Biochemist: The target is a GGDEF domain-containing protein from Marinobacter: MSVIAIDFDHFKAVNDTHGHNVGDPVLVEVASVFRQFSRDRDLVARFGGEEFVILLPGADLAEAFGCAERIRNAVEAMIIDGGDGLAVQVTVSVGVAEVNPLLESVEGAVKRADRSLYEAKAGGRNRVCGYDVPAGKALPT

The starting design is a 64-residue minibinder: RRAELLLSVERLRRLGPEGRELFREAARQLVRYYQANAKSEEERELYADMGREFEELFREAERQ

Backbone model:
């Protein structure tokens, strides 16, 4: 099982610039991409205003990373109709972690995915982290 | 504002009893993590609603 944590890049700026009448449809349109590019048995859930999590039963880290990259690329390519001729583009930052059921809980893997999401944001946003997290892993459960 | 669940009863049934139980427990732990880190009462209620929606889906998958 793997966890994908997704956050919108600069989404506050979309709401500040265009209002919630534009930002809310943007969230809906992009969330449909998360569903479209998820596997049939994946769980897609929204947490907070603009954070999403995907649980991927039976997926290893490489499979989850591939899914996350497909999602990131699809979102980057979207042009979302904001009304009145307004075209909105957004990106996402993504953190990925594989659950090791012998060593940790799902909560531990979610924490690692959140940490990798932070690294993706710190690294310049619009990217996926977690596959190449620094060596010398002694991450807690 | 709306929790979005994308999981079908049909897909849950295809996991088999052991697979469903593992996934159900993973979903509970996911909700617990976000409830514990919620920044407002509104977020806590959203996550509680999500937890109930997960449990209803798993329960329905067991019936058929």
């Amino acid at each position: 099982m793997s966890v994908i944590a997704i956050d919108f890049d600069h989404f506050k700026a979309v709401n500040d610039t265009h209002g919630h009448n534009v930002g809310d449809p943007v969230l809906v349109e992009v969330a449909s991409v998360f569903r479209q590019f998820s596997r049939d048995r994946d769980l897609v859930a929204r947490f907070g205003g603009e954070e999403f999590v995907i649980l991927l039963p039976g997926a290893d880290l490489a499979e989850a990373f591939g899914c996350a990259e497909r999602i990131r690329n699809a979102v980057e390519a979207m042009i979302i109709d904001g009304g009145d001729g307004l075209a909105v583009q957004v990106t996402v930052s993504v953190g990925v972690a594989e659950v090791n059921p012998l060593l940790e809980s799902v909560e531990g893997a979610v924490k690692r995915a959140d940490r990798s999401l932070y690294e993706a944001k710190a690294g310049g946003r619009n990217r996926v982290c977690g596959y190449d997290v620094p060596a010398g892993k002694a991450l807690p459960t | 504002r709306r929790a979005e669940l994308l999981l079908s009863v049909e897909r849950l049934r295809r996991l088999g009893p052991e697979g469903r139980e593992l996934f159900r427990e993973a979903a509970r732990q996911l909700v617990r993590y976000y409830q514990a880190n919620a920044k407002s009462e509104e977020e806590r209620e959203l996550y509680a609603d999500m937890g109930r929606e997960f449990e209803e889906l798993f329960r329905e998958a067991e019936r058929q």

Structural biologist: All structures and binding changes here are computed, not measured at the bench.

Biochemist: Binder A26, in helix 2, touches target M1 and V106. Does A26L show enhanced affinity over the starting design?

Structural biologist: Yes, predicted affinity is enhanced. Leucine keeps both contacts and reaches target L55, probably filling hydrophobic space that alanine leaves open. Binder R2 and E4 also gain backbone hydrogen bonds to target G48 and R46. This becomes the running best.

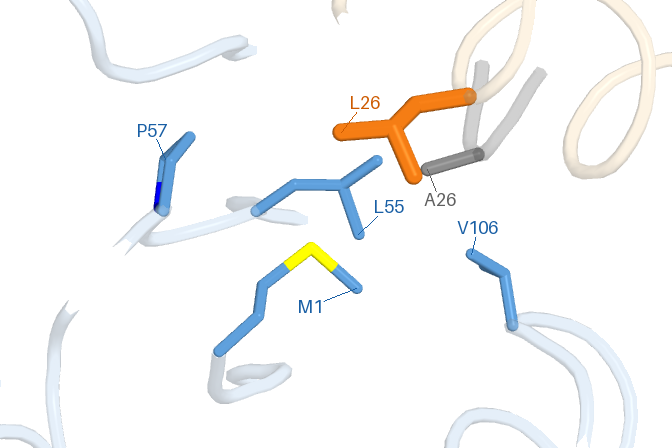
A26L, with the old side chain gray, the new one orange, and target M1, L55, P57 and V106 blue. Throughout, dashed lines are the polar contacts of just the one model drawn; only those that persist from model to model count as bonds in the text.

Biochemist: Binder R1's backbone hydrogen-bonds to target R46, while Y33, in helix 2, touches target E107, V110 and K111 and hydrogen-bonds to D114. Can I order R1K/Y33S without worrying about losing binding?

Structural biologist: No, predicted binding drops sharply, and no reliable pose emerges. Serine may be too small to cover the target helix, but either mutation could be responsible.

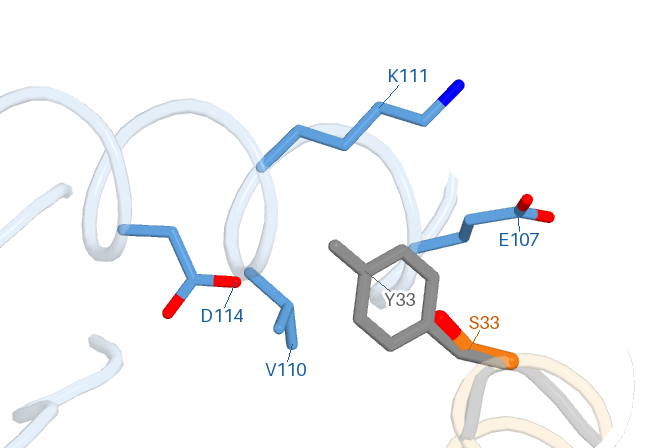
Y33S laid onto the earlier pose, beside target E107, V110, K111 and D114.

Biochemist: R1Y changes only that first loop residue, beside target R46. Where does it stand relative to the running best?

Structural biologist: Far behind in predicted binding, with no dependable placement. Arginine's contact is through its backbone, so the contacts don't explain this.

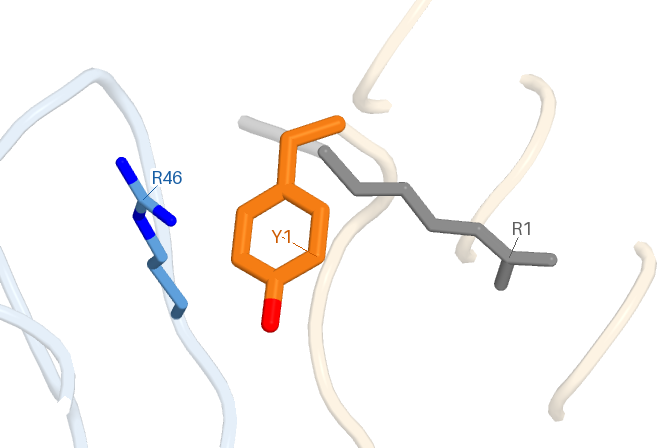
R1Y beside target R46.

Biochemist: L5, on the binder's strand, rests against target L43 and A45. Should L5F bind worse than the running best?

Structural biologist: No, it is predicted to bind far better, and we keep it. Phenylalanine touches the same residues, and its broad ring may cover that hydrophobic strand more fully. Binder L22 also picks up target P57.

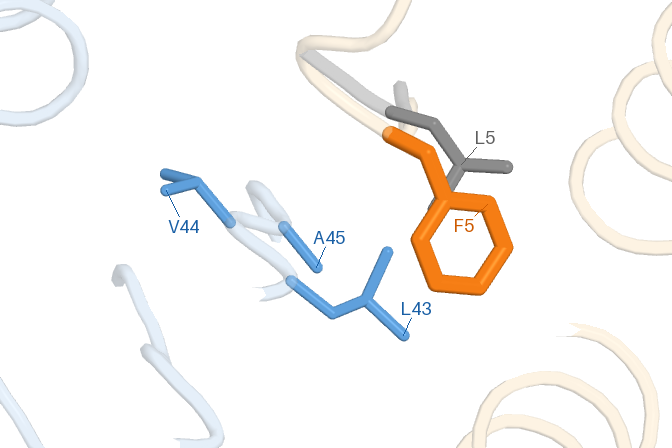
L5F with target L43, V44 and A45.

Biochemist: Binder Y34, in helix 2, contacts target F47, E51 and V53, hydrogen-bonding to E51. Is binding preserved in Y34G?

Structural biologist: No, predicted binding is greatly reduced. Glycine makes no lasting contact. Losing the ring and hydroxyl probably matters, and glycine may also loosen the helix.

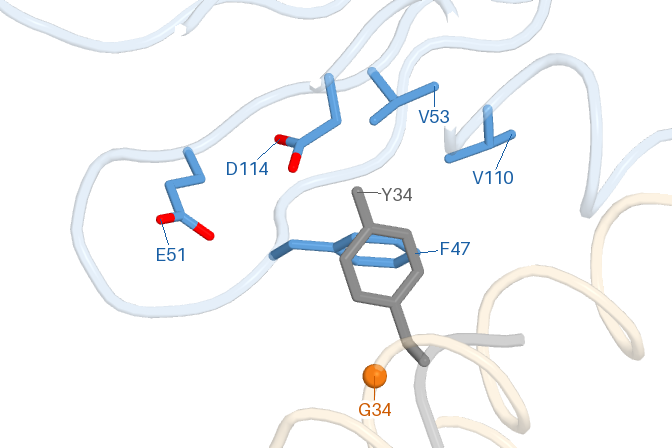
Y34G with target F47, E51 and V53.

Biochemist: Binder Y47, in helix 3, leans on target F47. Is Y47H worth synthesizing for tighter binding?

Structural biologist: No, it is expected to bind far worse, and its pose is uncertain. A polar imidazole may be poorly suited to these hydrophobic surroundings.

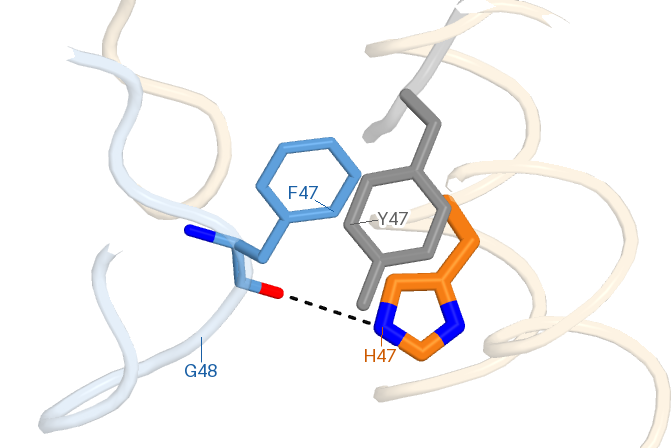
Y47H with target F47 and G48.

Biochemist: Binder L22, in helix 2, touches target P57. Does L22E enhance affinity?

Structural biologist: No, predicted affinity is comparable, so leucine stays. Glutamate only grazes target R41 and P57, while binder E4 gains a salt bridge to target R46. The proline contact seems to contribute little.

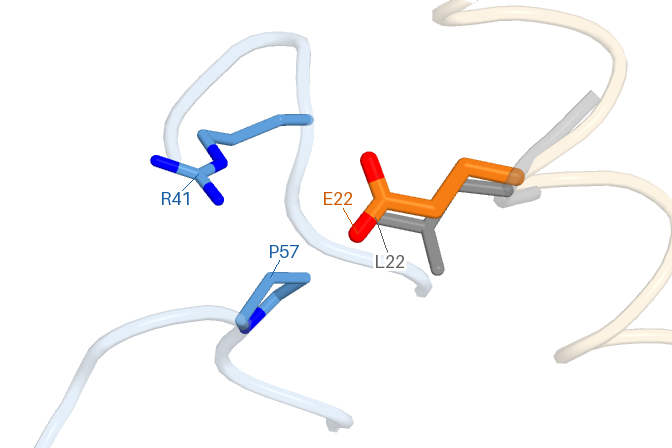
L22E with target R41 and P57.

Biochemist: Y34R replaces the tyrosine lying against target F47, E51 and V53. Can I order it without risking binding?

Structural biologist: No, computed binding falls steeply, with no convincing pose. Arginine could in principle pair with target E51, but probably cannot replace the aromatic packing.

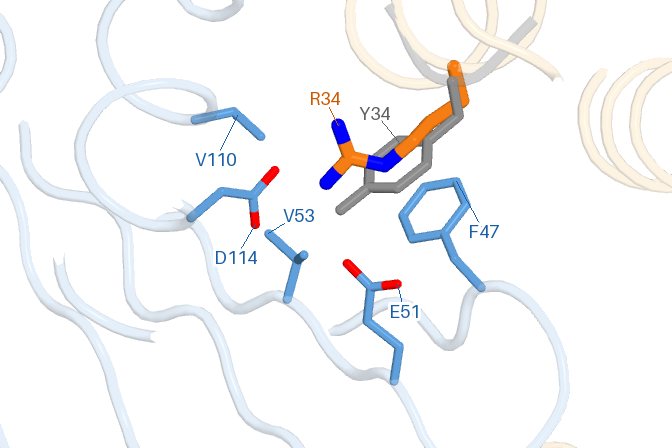
Y34R laid onto the earlier pose, near target F47, E51 and V53.

Biochemist: Binder R11, in helix 1, forms a salt bridge with target D40 and hydrogen-bonds to S38 and R39's backbone. Binder Y33 still meets target E107, V110, K111 and D114. Where does R11Q/Y33M stand?

Structural biologist: Far behind the running best, as predicted, in a shifted pose. Glutamine hydrogen-bonds to the target backbone at D40 and D42 and touches L43; methionine touches target V110 and D114. The lost salt bridge is a plausible cause, though this pair cannot isolate it.

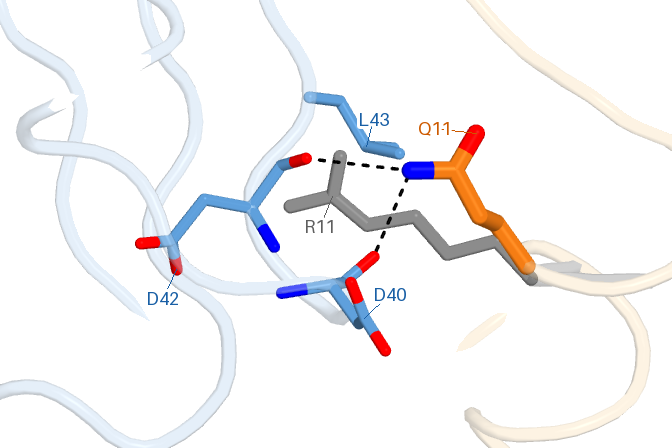
R11Q with target D40, D42 and L43, the old binder laid onto the new pose.

Biochemist: A3, on the binder's strand, only brushes target R46, F47 and G48. Should A3S/Y33Q, which also replaces the tyrosine over target V110, bind worse?

Structural biologist: Yes, far worse in the prediction, with no trustworthy pose. Glutamine may be too polar to cover that valine, but serine's share is unknown.

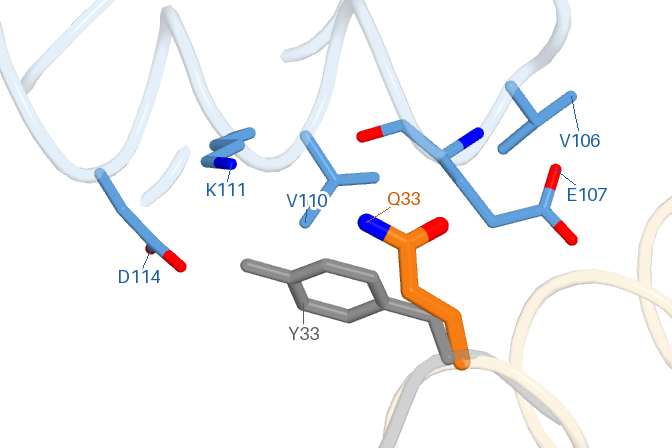
Y33Q laid onto the earlier pose, near target E107, V110, K111 and D114.

Biochemist: R11A alone removes the arginine paired with target D40. Is binding preserved?

Structural biologist: No, modelled binding is much reduced and the binder shifts. Alanine touches target D40 and R41 but cannot form a salt bridge. Like the glutamine variant, this suggests that the charge pair anchors helix 1.

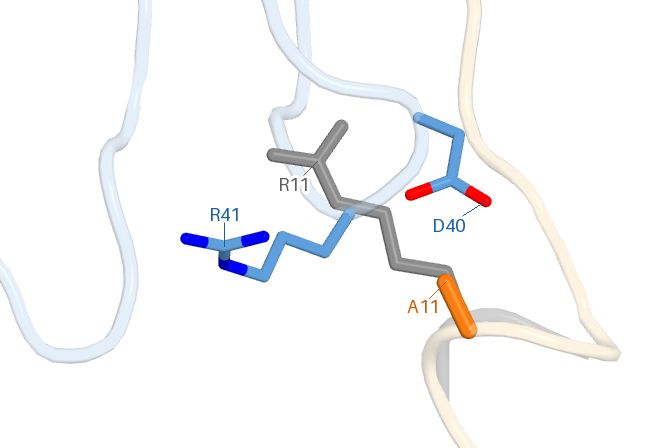
R11A with target D40 and R41, the old binder laid onto the new pose.

Biochemist: Binder L6, in a loop, touches target R35 and V44 and pairs with V44's backbone. Is L6A worth making for tighter binding?

Structural biologist: No, predicted binding is far worse, without a clear pose. Alanine could still make the backbone bond, so the missing hydrophobic bulk is the likelier cause.

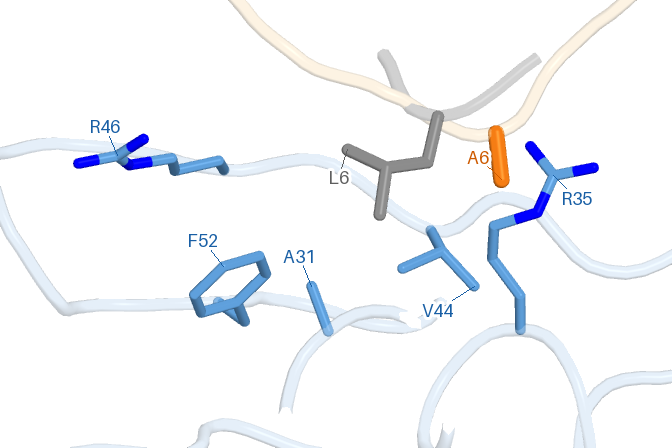
L6A with target A31, R35, V44 and F52.

Biochemist: Returning to binder Y34 and its target partners F47, E51 and V53, does Y34D show enhanced affinity?

Structural biologist: No, predicted affinity is greatly diminished, and the placement is unreliable. Aspartate may repel target E51, but the glycine and arginine results point to the lost tyrosine as the common problem.

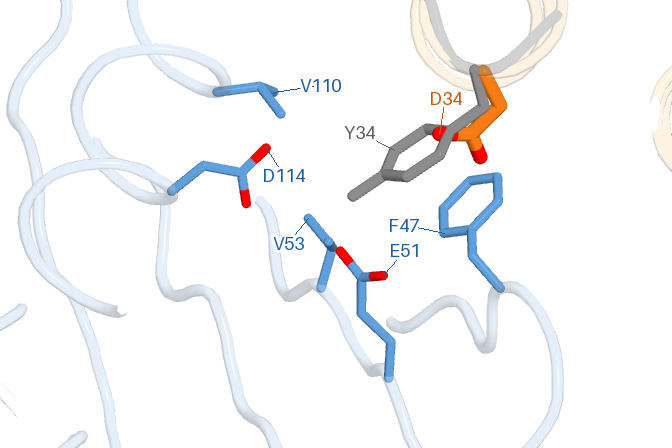
Y34D laid onto the earlier pose, near target F47, E51 and V53.

Biochemist: Binder R32, in helix 2, scarcely reaches target E107. Can I safely order R32M?

Structural biologist: No, binding is expected to drop heavily, with no settled pose. So faint a contact doesn't explain that, though longer-range charge attraction might contribute.

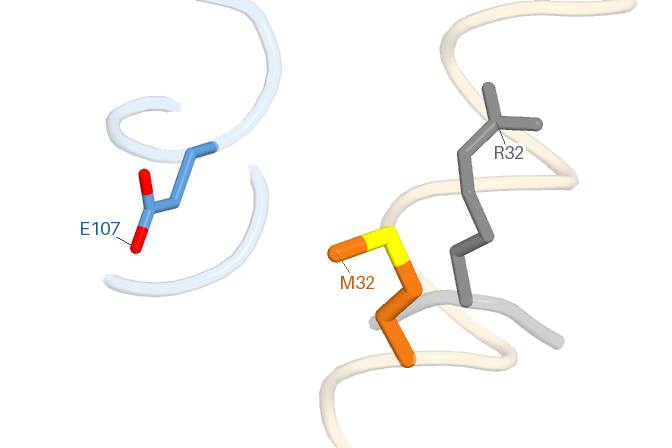
R32M beside target E107.

Biochemist: In helix 2, binder F23 touches target R41, D42 and L43, and binder Y33 meets target E107, V110, K111 and D114. Where does F23H/Y33L stand?

Structural biologist: Ahead in predicted binding, so both mutations join the running best. Histidine keeps target R41 and L43. Leucine keeps target E107 and V110, giving up K111 and the D114 hydrogen bond. Elsewhere, binder E4 gains a salt bridge to target R46, and binder L6 reaches target A31 and F52. Histidine may suit the charged loop while leucine preserves hydrophobic cover, but neither can be credited alone.

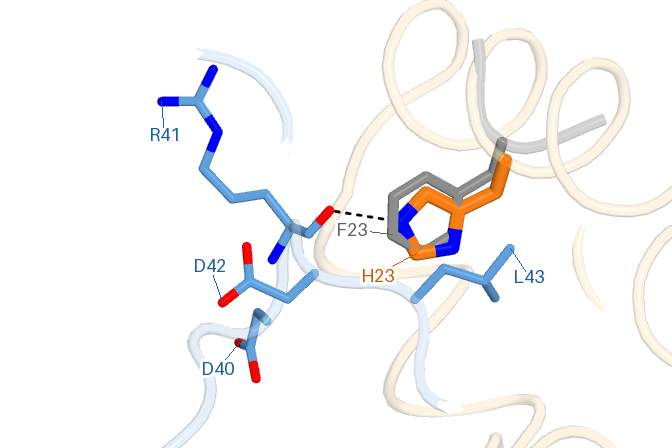
F23H with target D40, R41, D42 and L43.

Biochemist: Binder Y47 still rests on target F47. Should Y47I bind worse than the new running best?

Structural biologist: No, predicted binding is about the same, and tyrosine stays. Isoleucine makes no consistent target contact, suggesting that this ring contact is dispensable here.

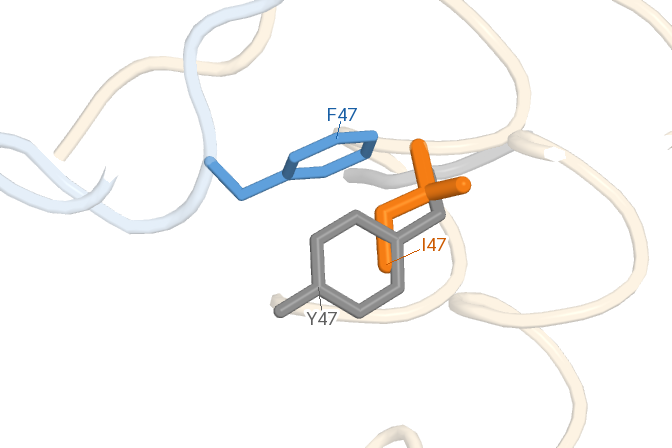
Y47I beside target F47.

Biochemist: Is binding preserved with Y47L, at that same contact with target F47?

Structural biologist: Yes, essentially preserved in the prediction, though it isn't adopted. Leucine retains the contact. Both aliphatic replacements are tolerated, so histidine's problem may be polarity, although it appears in an earlier design.

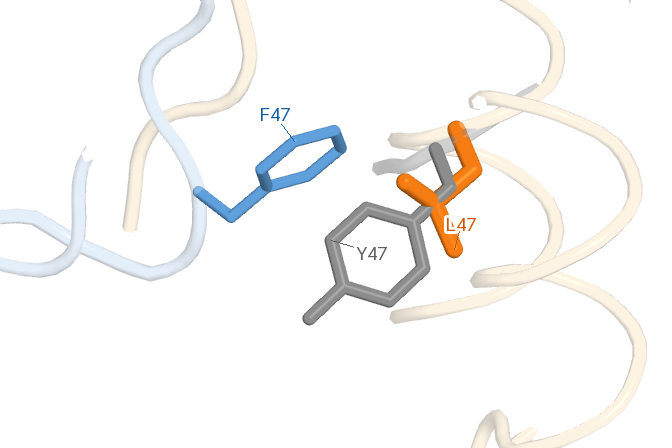
Y47L beside target F47.

Biochemist: Binder L6 now sits against target A31, V44 and F52, its backbone hydrogen-bonding to R35 and V44. Is L6M worth synthesizing for tighter binding?

Structural biologist: Probably not; computed binding looks unchanged, so leucine remains. Methionine keeps those contacts and adds packing against target R35, while binder E4 loses its salt bridge. Either sizeable hydrophobic side chain seems sufficient.

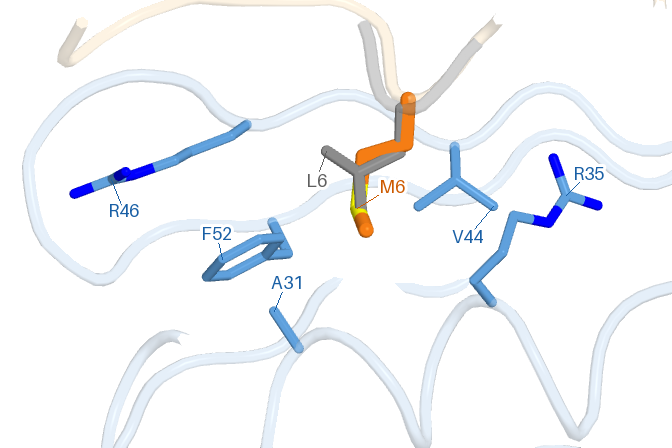
L6M with target A31, R35, V44 and F52.

Biochemist: L22V shortens the leucine touching target P57. Does it enhance affinity over the running best?

Structural biologist: No, predicted affinity is comparable, and it isn't kept. Valine only skims the proline, again suggesting a peripheral contact.

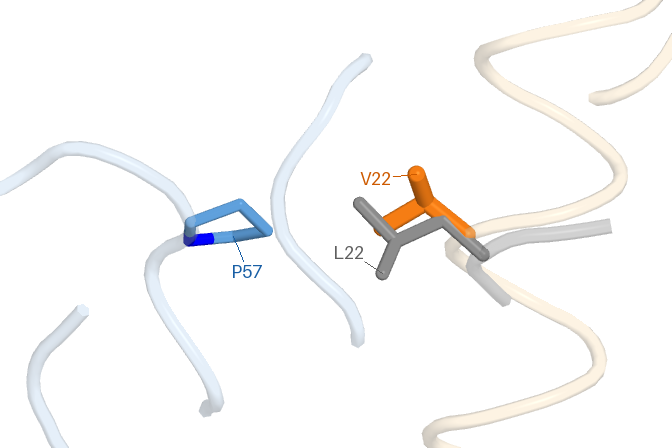
L22V beside target P57.

Biochemist: Which design is best overall?

Structural biologist: L5F/F23H/A26L/Y33L, predicted to bind far better than the start, with a confidently modelled interface: RRAEFLLSVERLRRLGPEGRELHRELARQLVRLYQANAKSEEERELYADMGREFEELFREAERQ

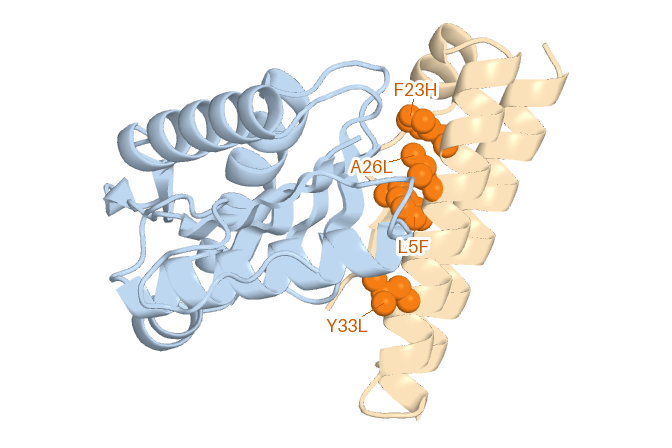
The final complex, target pale blue and binder pale orange, with side chains that differ from the start as orange spheres.

Biochemist: What does this target want from a binder?

Structural biologist: The predictions favor backbone pairing along the target's strand, reinforced by hydrophobic packing. Binder R2, E4 and L6 pair with target G48, R46 and V44. Alongside them, position 5 prefers phenylalanine to leucine against target L43 and A45, and position 6 takes leucine or methionine.

On helix 2, they favor leucine at 26, against target M1 and L55, and tyrosine at 34, which covers target F47 and hydrogen-bonds to E51. Binder H23 and L33 are favored as a pair. Binder L30 also meets target F47 and L55, but no variant tests it. On helix 1, they favor arginine at 11, opposite target D40.

Binder position 22 tolerates glutamate or valine, and 47 tolerates leucine or isoleucine. The predictions argue against alanine at 6 or 11, histidine at 47, and replacing Y34. They also favor leaving binder R1 and R32 alone, for reasons the contacts don't reveal.